# Minibinder replacements against a Pentapetalae GDSL esterase/lipase

The target was a GDSL esterase/lipase from Pentapetalae, possibly one domain of it.

Target sequence: MKNPQELYDLGGRLFIICGVAPLGCLPMQMTVRLVDTCLEDENAASRSYNGKLESLLPTLKESLPGSTIAYANVYDPIVDMVDHPQKYGFVETHRGCCGTGVVEVSFLCNVATPVCSNASQYLFWDSFHPAEVAYKFLFDVLVEEILNELSTK

Starting minibinder: DLADWAPRFRVVNAPLDGLPPPIVAEVDLRGPPPGVLDPDASPRRRRRRLAVLLAFLLSAAWGLDRRPLRALRDYLSPDEFRRVEAAFDAYRRR

Computed backbone of the complex, before any changes:
């Protein structure tokens, strides 16, 4: 794996650093832990990691002259989708559209697997992946936020 | 235009100060700036380029999920989407 300095030496000048999602809100994590709500201990770990990651970015910027560093905050928009499903037209945020929505991933979600009637009302496609519409909401938030960061930096 | 954009970036795990390596989209801006940082590019052009970059970034964040790519249809013409899709398929094979 190449660190940011090595990427910079190869010509990298724009770096978008991706935080982690609220991992405790993944349907597969709820299944593993036998709960039906987001796991706060896992979300707290996600926030701790994201906080440490963000705290390093000013120092990284100084060490990479002429570079631009932006942060992709995937955590907060997904939490907003979980906490305010009606705002996004969601009827389900704790299980995916494919199958039961709580164990399916990869090959368990195939052409034979029953799916929900309207995937656009689901935050998750399966037990792990956001639905396509959730990615669209993420794009709307992230594009604006990152362009704003790039304008000030 | 957008087909020239995909070869100019990488999406990798990049070690940073002992943290579990985050996913990083890195863009090489040497040469003519087709990048999101071009001050002479229209807001629409910058949004479209960033959206492509974010689709690759989010795809990698969720284990090479194709749904971020499908979400780009709102930003691109059919011809542009087809070219980006081909670039994505080539990227995944690497």
């Amino acid at each position: 794996m190449k660190n940011p300095q090595e990427l910079y030496d190869l010509g990298g000048r724009l770096f978008i650093i991706c935080g982690v999602a609220p991992l405790g809100c993944l349907p597969m994590q709820m299944t593993v832990r036998l709960v039906d709500t987001c796991l706060e201990d896992e979300n707290a770990a996600s926030r701790s990691y994201n906080g440490k990651l963000e705290s390093l970015l000013p120092t990284l910027k100084e060490s990479l002259p002429g570079s631009t560093i932006a942060y992709a905050n995937v955590y907060d928009p997904i939490v907003d989708m979980v906490d305010h499903p009606q705002k996004y037209g969601f009827v389900e945020t704790h299980r995916g559209c494919c199958g039961t929505g709580v164990v399916e991933v990869s090959f368990l979600c195939n052409v034979a697997t029953p799916v929900c009637s309207n995937a656009s009302q689901y935050l998750f496609w399966d037990s792990f992946h956001p639905a396509e519409v959730a990615y669209k909401f993420l794009f709307d938030v992230l594009v604006e936020e990152i362009l704003n960061e790039l304008s000030t930096k | 235009d957008l087909a020239d954009w995909a070869p100019r970036f990488r999406v990798v795990n990049a070690p940073l100060d002992g943290l579990p390596p985050p996913i990083v989209a890195e863009v090489d801006l040497r040469g003519p700036p087709p990048g999101v940082l071009d001050p002479d590019a229209s807001p629409r052009r910058r949004r479209r380029r960033l959206a492509v970059l974010l689709a690759f970034l989010l795809s990698a964040a969720w284990g090479l999920d194709r749904r971020p790519l499908r979400a780009l249809r709102d930003y691109l013409s059919p011809d542009e989407f087809r070219r980006v899709e081909a670039a994505f398929d080539a990227y995944r094979r690497r």

All structures and changes in binding described here were predicted by a model, not measured.

## The helices and the loop before them

Round 1 made the binder replacements L57K and R67Y, and the model found binding far less likely. Binder Leu57 had rested on target Ile16 and Cys18, and Arg67 on target Trp125, Ala131, Glu132 and Tyr135. The variant could not be placed reliably. Putting a lysine charge against a nonpolar patch was a plausible cause, though the tyrosine may have contributed.

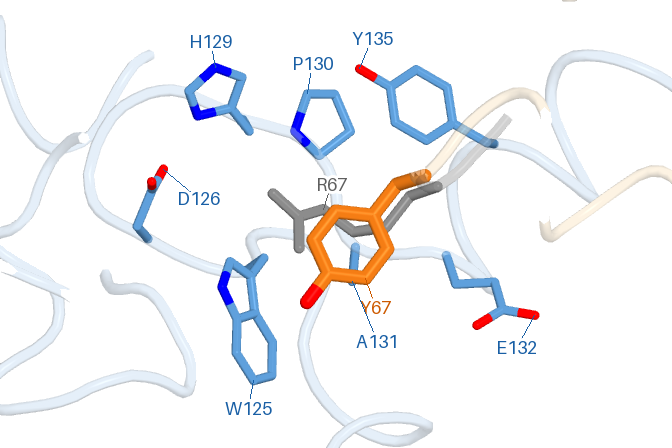
R67Y near target Trp125, Glu132 and Tyr135, with the old side chain gray, the new one orange and target residues blue. Here and below, any dashes link polar atoms that lie close in one sampled model; only those that persist from model to model count as bonds in the text.

Round 2 paired D28N with L37R, leaving the design less likely to bind, by the model. Binder Asn28 gained a hydrogen bond to the backbone of target Leu10, but Arg37 lost leucine's hold on target Leu14 and Thr68. The lost packing probably outweighed the new bond.

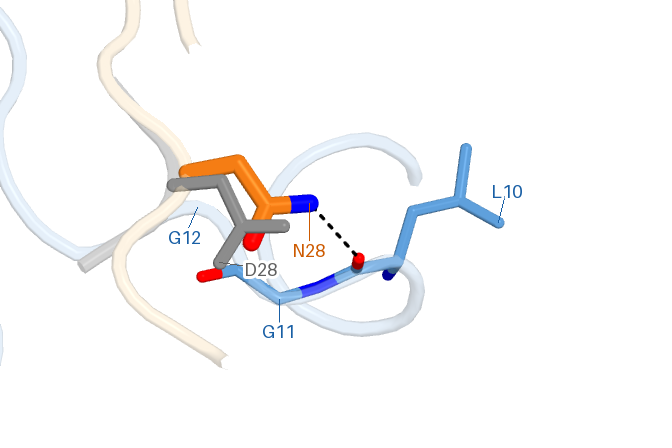
D28N beside target Leu10, Gly11 and Gly12.

With L54H and L72Y in round 3, predicted binding became far less likely. Binder Leu54 had sat among target Phe139, Leu142, Val143 and Ile146, and Leu72 against Phe139. No dependable pose emerged, perhaps because both replacements brought polar groups to a greasy surface.

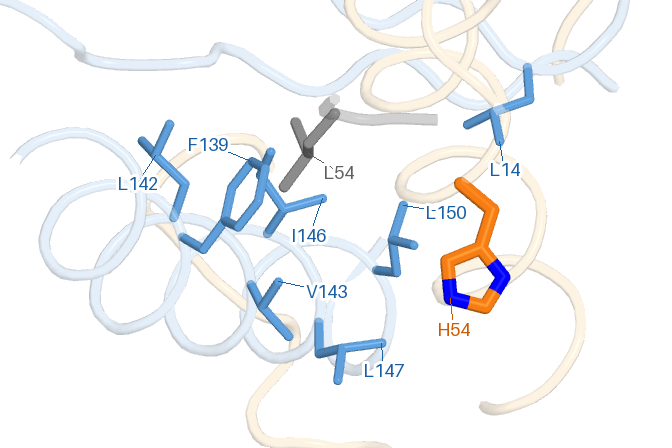
L54H near target Phe139, Leu142, Val143 and Ile146, with the variant laid onto the earlier design's pose.

## The loops, strands and second helix

Round 4 introduced L29E and L69I, which the model judged more likely to bind. In the binder's loop, Leu29 had only grazed target Leu14, whereas Glu29 lay against target Leu10. Binder Pro22 also reached target Cys18, while position 69 made no lasting contact in either form. These shifts did not clearly explain the gain. The variant became the best design so far.

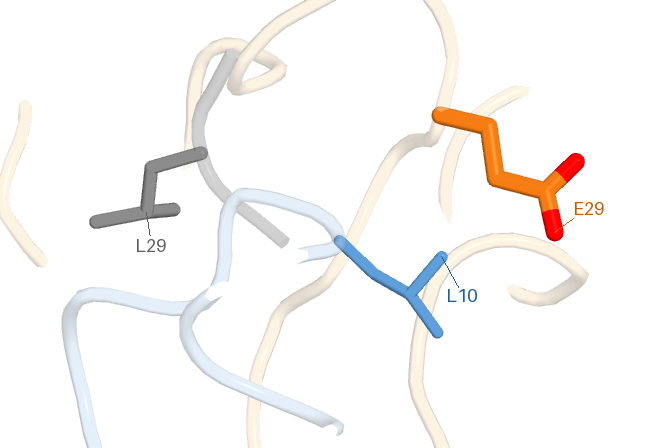
L29E beside target Leu10, with the old binder laid onto the new pose.

L50I and L57M, in round 5, left the modelled likelihood of binding about the same and were not kept. Binder Ile50 retained leucine's contacts with target Val143, Ile146 and Leu147. Met57 added target Ala72 to Ile16 and Cys18, while binder Leu54 lost target Ile146. Both sites apparently tolerated a similar hydrophobic side chain.

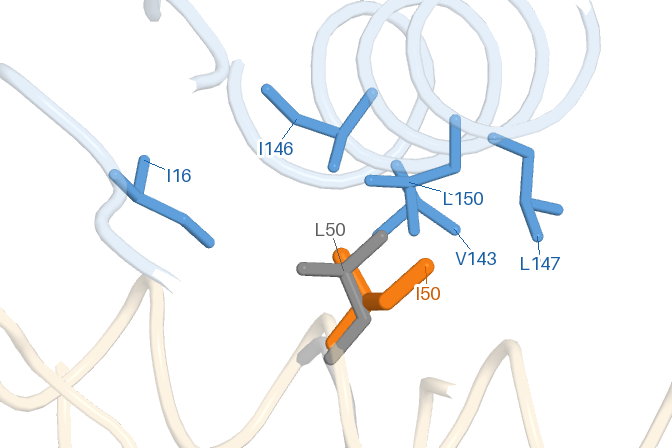
L50I among target Val143, Ile146 and Leu147.

Round 6 combined N13A, E26F and W62F, and binding became more likely, by the model. On the binder's second strand, Glu26 had touched target Leu14 and bonded to its backbone; Phe26 instead lay on target Leu7, Gly12 and Phe15. Binder Phe62 gave up tryptophan's contacts with target Ala21 and Ile78 and its hydrogen bond to the Phe128 backbone, but stayed against Phe128, Pro130 and Tyr135. Binder Ala13 remained peripheral. No replacement could be credited alone, and all three entered the best design so far.

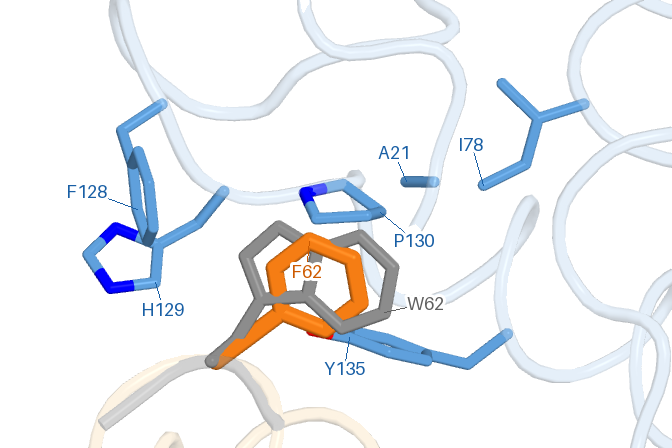
W62F near target Phe128, His129, Pro130 and Tyr135.

Round 7 tried P22F and V36M, with little change in the predicted chance of binding. Binder Phe22 kept proline's contacts with target Ile17 and Leu53 and added a backbone hydrogen bond to Tyr49. Binder Met36 reached target Leu150 as well as Leu14. Losses in the binder's nearby loop at target Leu53, Leu56 and Leu60 may have offset these additions, and the pair was dropped.

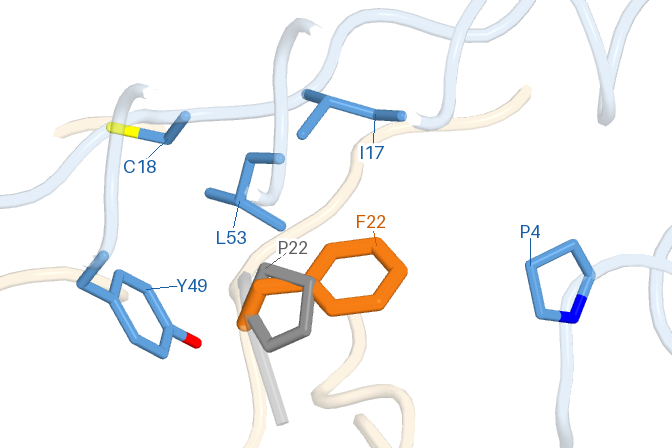
P22F near target Ile17, Tyr49 and Leu53.

## The strand edge and the helical face

Round 8 brought L57F and Y75W, which the model rated less likely to bind than the best design so far. Binder Phe57 spread from target Cys18 onto Ile16, Ile17 and Ala72. Binder Trp75 stayed on target Phe139 and reached Val143, but lacked tyrosine's hydrogen bond to Asp140. That missing bond, or crowding by the larger rings, could have explained the decline.

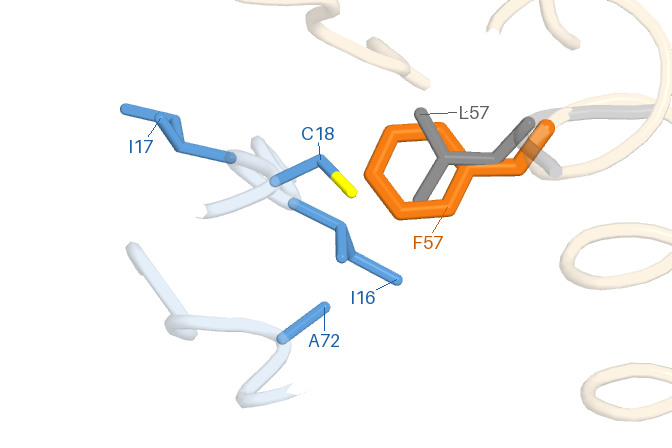
L57F against target Ile16, Ile17, Cys18 and Ala72.

After I23Q and D74E in round 9, the design was about as likely to bind, by the model, and neither was retained. Binder position 23 kept its backbone hydrogen bond with target Cys18, a link that needs no particular side chain. Binder Glu74 still touched target Lys136 without aspartate's salt bridge, suggesting that this bridge was dispensable.

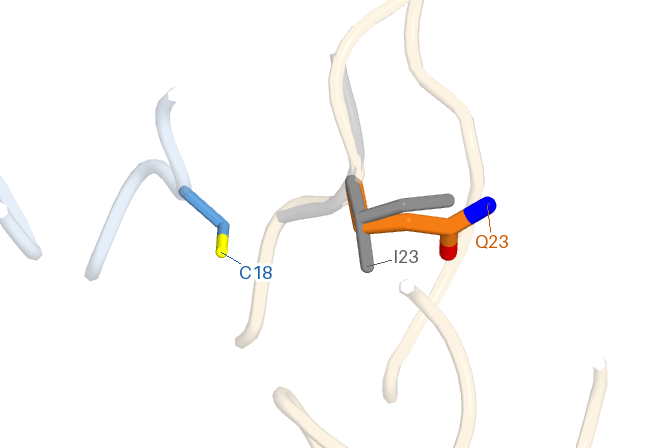
I23Q beside target Cys18.

Round 10 made F26R and R70D, and the model considered binding far less likely. Binder Arg26 kept target Leu7 and Gly12 but lost Phe15, and neighboring Val27 lost its backbone bond with target Arg13. On the binder's third helix, Arg70 had touched target Glu132; Asp70 put a negative charge beside that acid. Repulsion and a loosened strand probably both hurt.

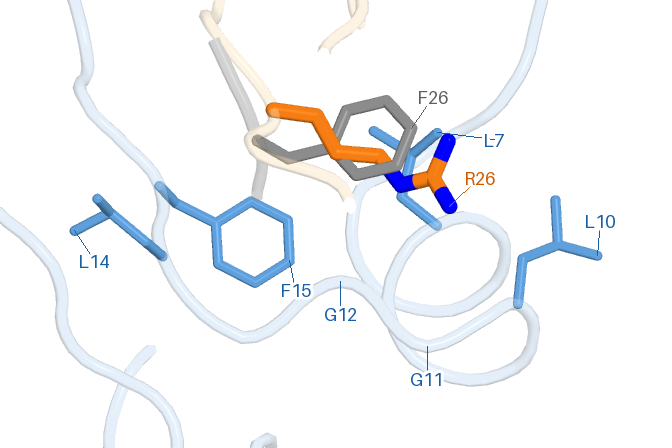
F26R near target Leu7, Gly12 and Phe15.

In round 11, A6L and A51L gave a design more likely to bind, by the model. Binder Ala51 had scarcely reached target Phe139 and Val143, whereas Leu51 settled against both. Position 6 had no persistent target contact before or after. Filling the hydrophobic gap was the likelier explanation, although it was not tested alone. Both replacements joined the best design so far.

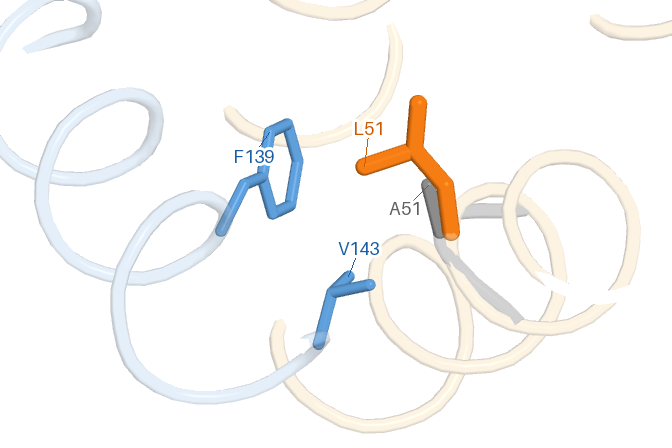
A51L against target Phe139 and Val143.

Round 12 tested P21R with R70G, and the modelled chance of binding fell. Binder Pro21 had rested on target Met1, while Arg21 merely brushed target Tyr49. Binder Gly70 could not form arginine's salt bridge with target Glu132. Losing that charge pair fitted the result with R70D, though removing proline and adding glycine may also have loosened the binder. The pair was discarded.

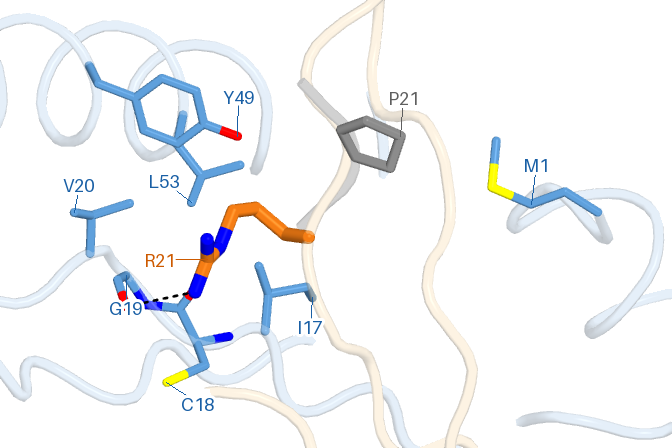
P21R near target Met1 and Tyr49.

## Around target Leu14 and Phe139

V27G and L51R, in round 13, made binding less likely by the model. Binder Gly27 kept its backbone bond with target Leu14 but lost valine's packing there and the backbone bond with Arg13. Binder Arg51 still touched target Phe139 and Val143 and gained a salt bridge with Asp140. That bridge apparently did not compensate for a more flexible strand or a charge beside hydrophobic residues.

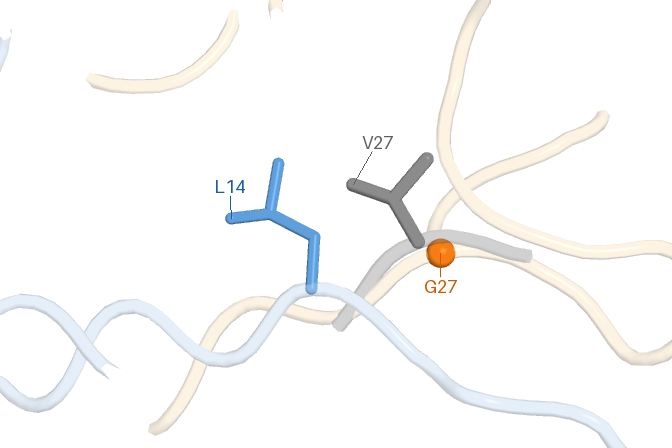
V27G beside target Leu14.

Round 14 applied A25G and F26A, leaving the predicted likelihood of binding essentially level, and was not carried forward. Binder Gly25 preserved the backbone bond with target Ile16, and Ala26 still touched target Leu7 and Phe15. The ring at position 26 therefore seemed unnecessary, which cautioned against crediting it for round 6.

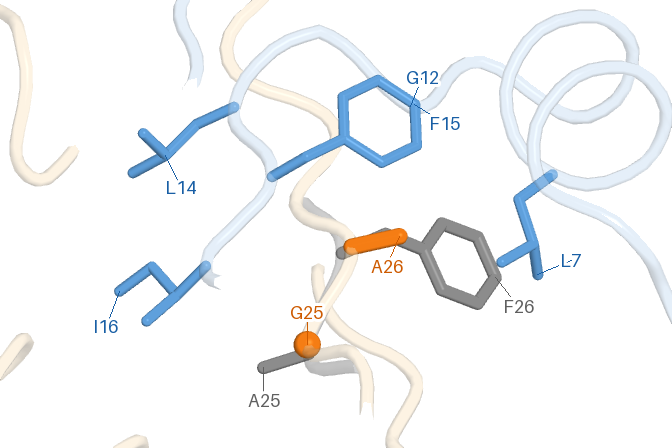
F26A and A25G near target Leu7, Phe15 and Ile16.

Round 15 joined L50Y, L54M and L72F, and the variant was far less likely to bind, by the model. Binder Tyr50 extended to target Leu14, Ile16 and Leu150, Met54 added target Ile16 and Phe139, and Phe72 stayed on Phe139. Binder Arg47 lost target Val143 but gained a salt bridge with Asp140. The broader contacts did not explain the drop; bulkier side chains may have strained a snug fit.

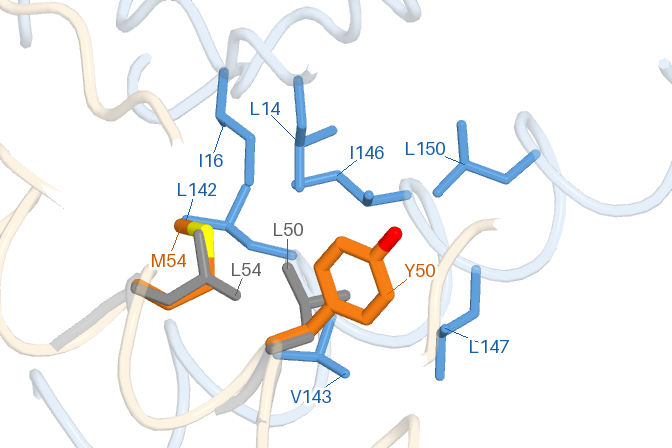
L50Y and L54M near target Ile16, Val143, Ile146 and Leu147.

With V27I, A71Y and D74W in round 16, the model found binding far less likely. Binder Ile27 held target Leu14 but, like Gly27, lost the backbone bond with Arg13. Binder Tyr71 added target Glu132 to alanine's Lys136 and Phe139, while Trp74 abandoned the Lys136 salt bridge. Since Glu74 had lost that bridge harmlessly, aromatic bulk or weaker strand pairing seemed likelier causes.

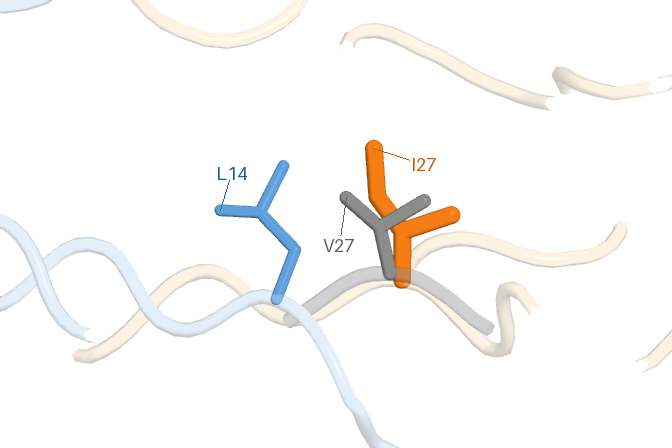
V27I beside target Leu14.

## What the target wants from a binder

The best design overall came from round 11 and carried A6L, N13A, E26F, L29E, A51L, W62F and L69I. By the model, it was far more likely to bind than the starting design.

Its sequence: DLADWLPRFRVVAAPLDGLPPPIVAFVDERGPPPGVLDPDASPRRRRRRLLVLLAFLLSAAFGLDRRPIRALRDYLSPDEFRRVEAAFDAYRRR

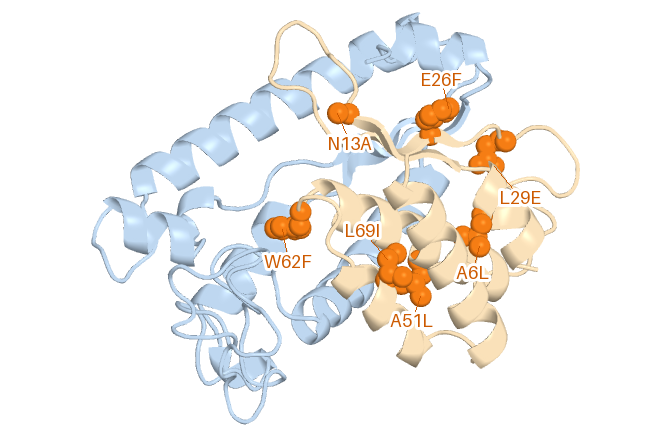
The final complex, with the target pale blue, the binder pale orange and side chains that differ from the start as orange spheres.

The predictions favored a hydrophobic helical face, with binder leucines at 50, 51, 54, 58 and 72 covering target Phe139, Leu142, Val143, Ile146 and Leu147, and Leu57 on target Cys18. Isoleucine at 50 and methionine at 57 were tolerated. They also favored backbone pairing of binder positions 23, 25 and 27 with target Cys18, Ile16, Leu14 and Arg13, with valine at 27 and a nonpolar residue, large or small, at 26.

Around this core, the favored design placed binder Leu37 on target Leu14, Phe62 against Phe128 and Tyr135, Arg70 opposite Glu132, and Tyr75 within hydrogen-bonding reach of Asp140. Although replacements were always tested in groups, the predictions argued against charged or polar groups on the hydrophobic patches, an acid facing Glu132, and larger aromatic side chains on the binder's helices, even when they touched more of the target.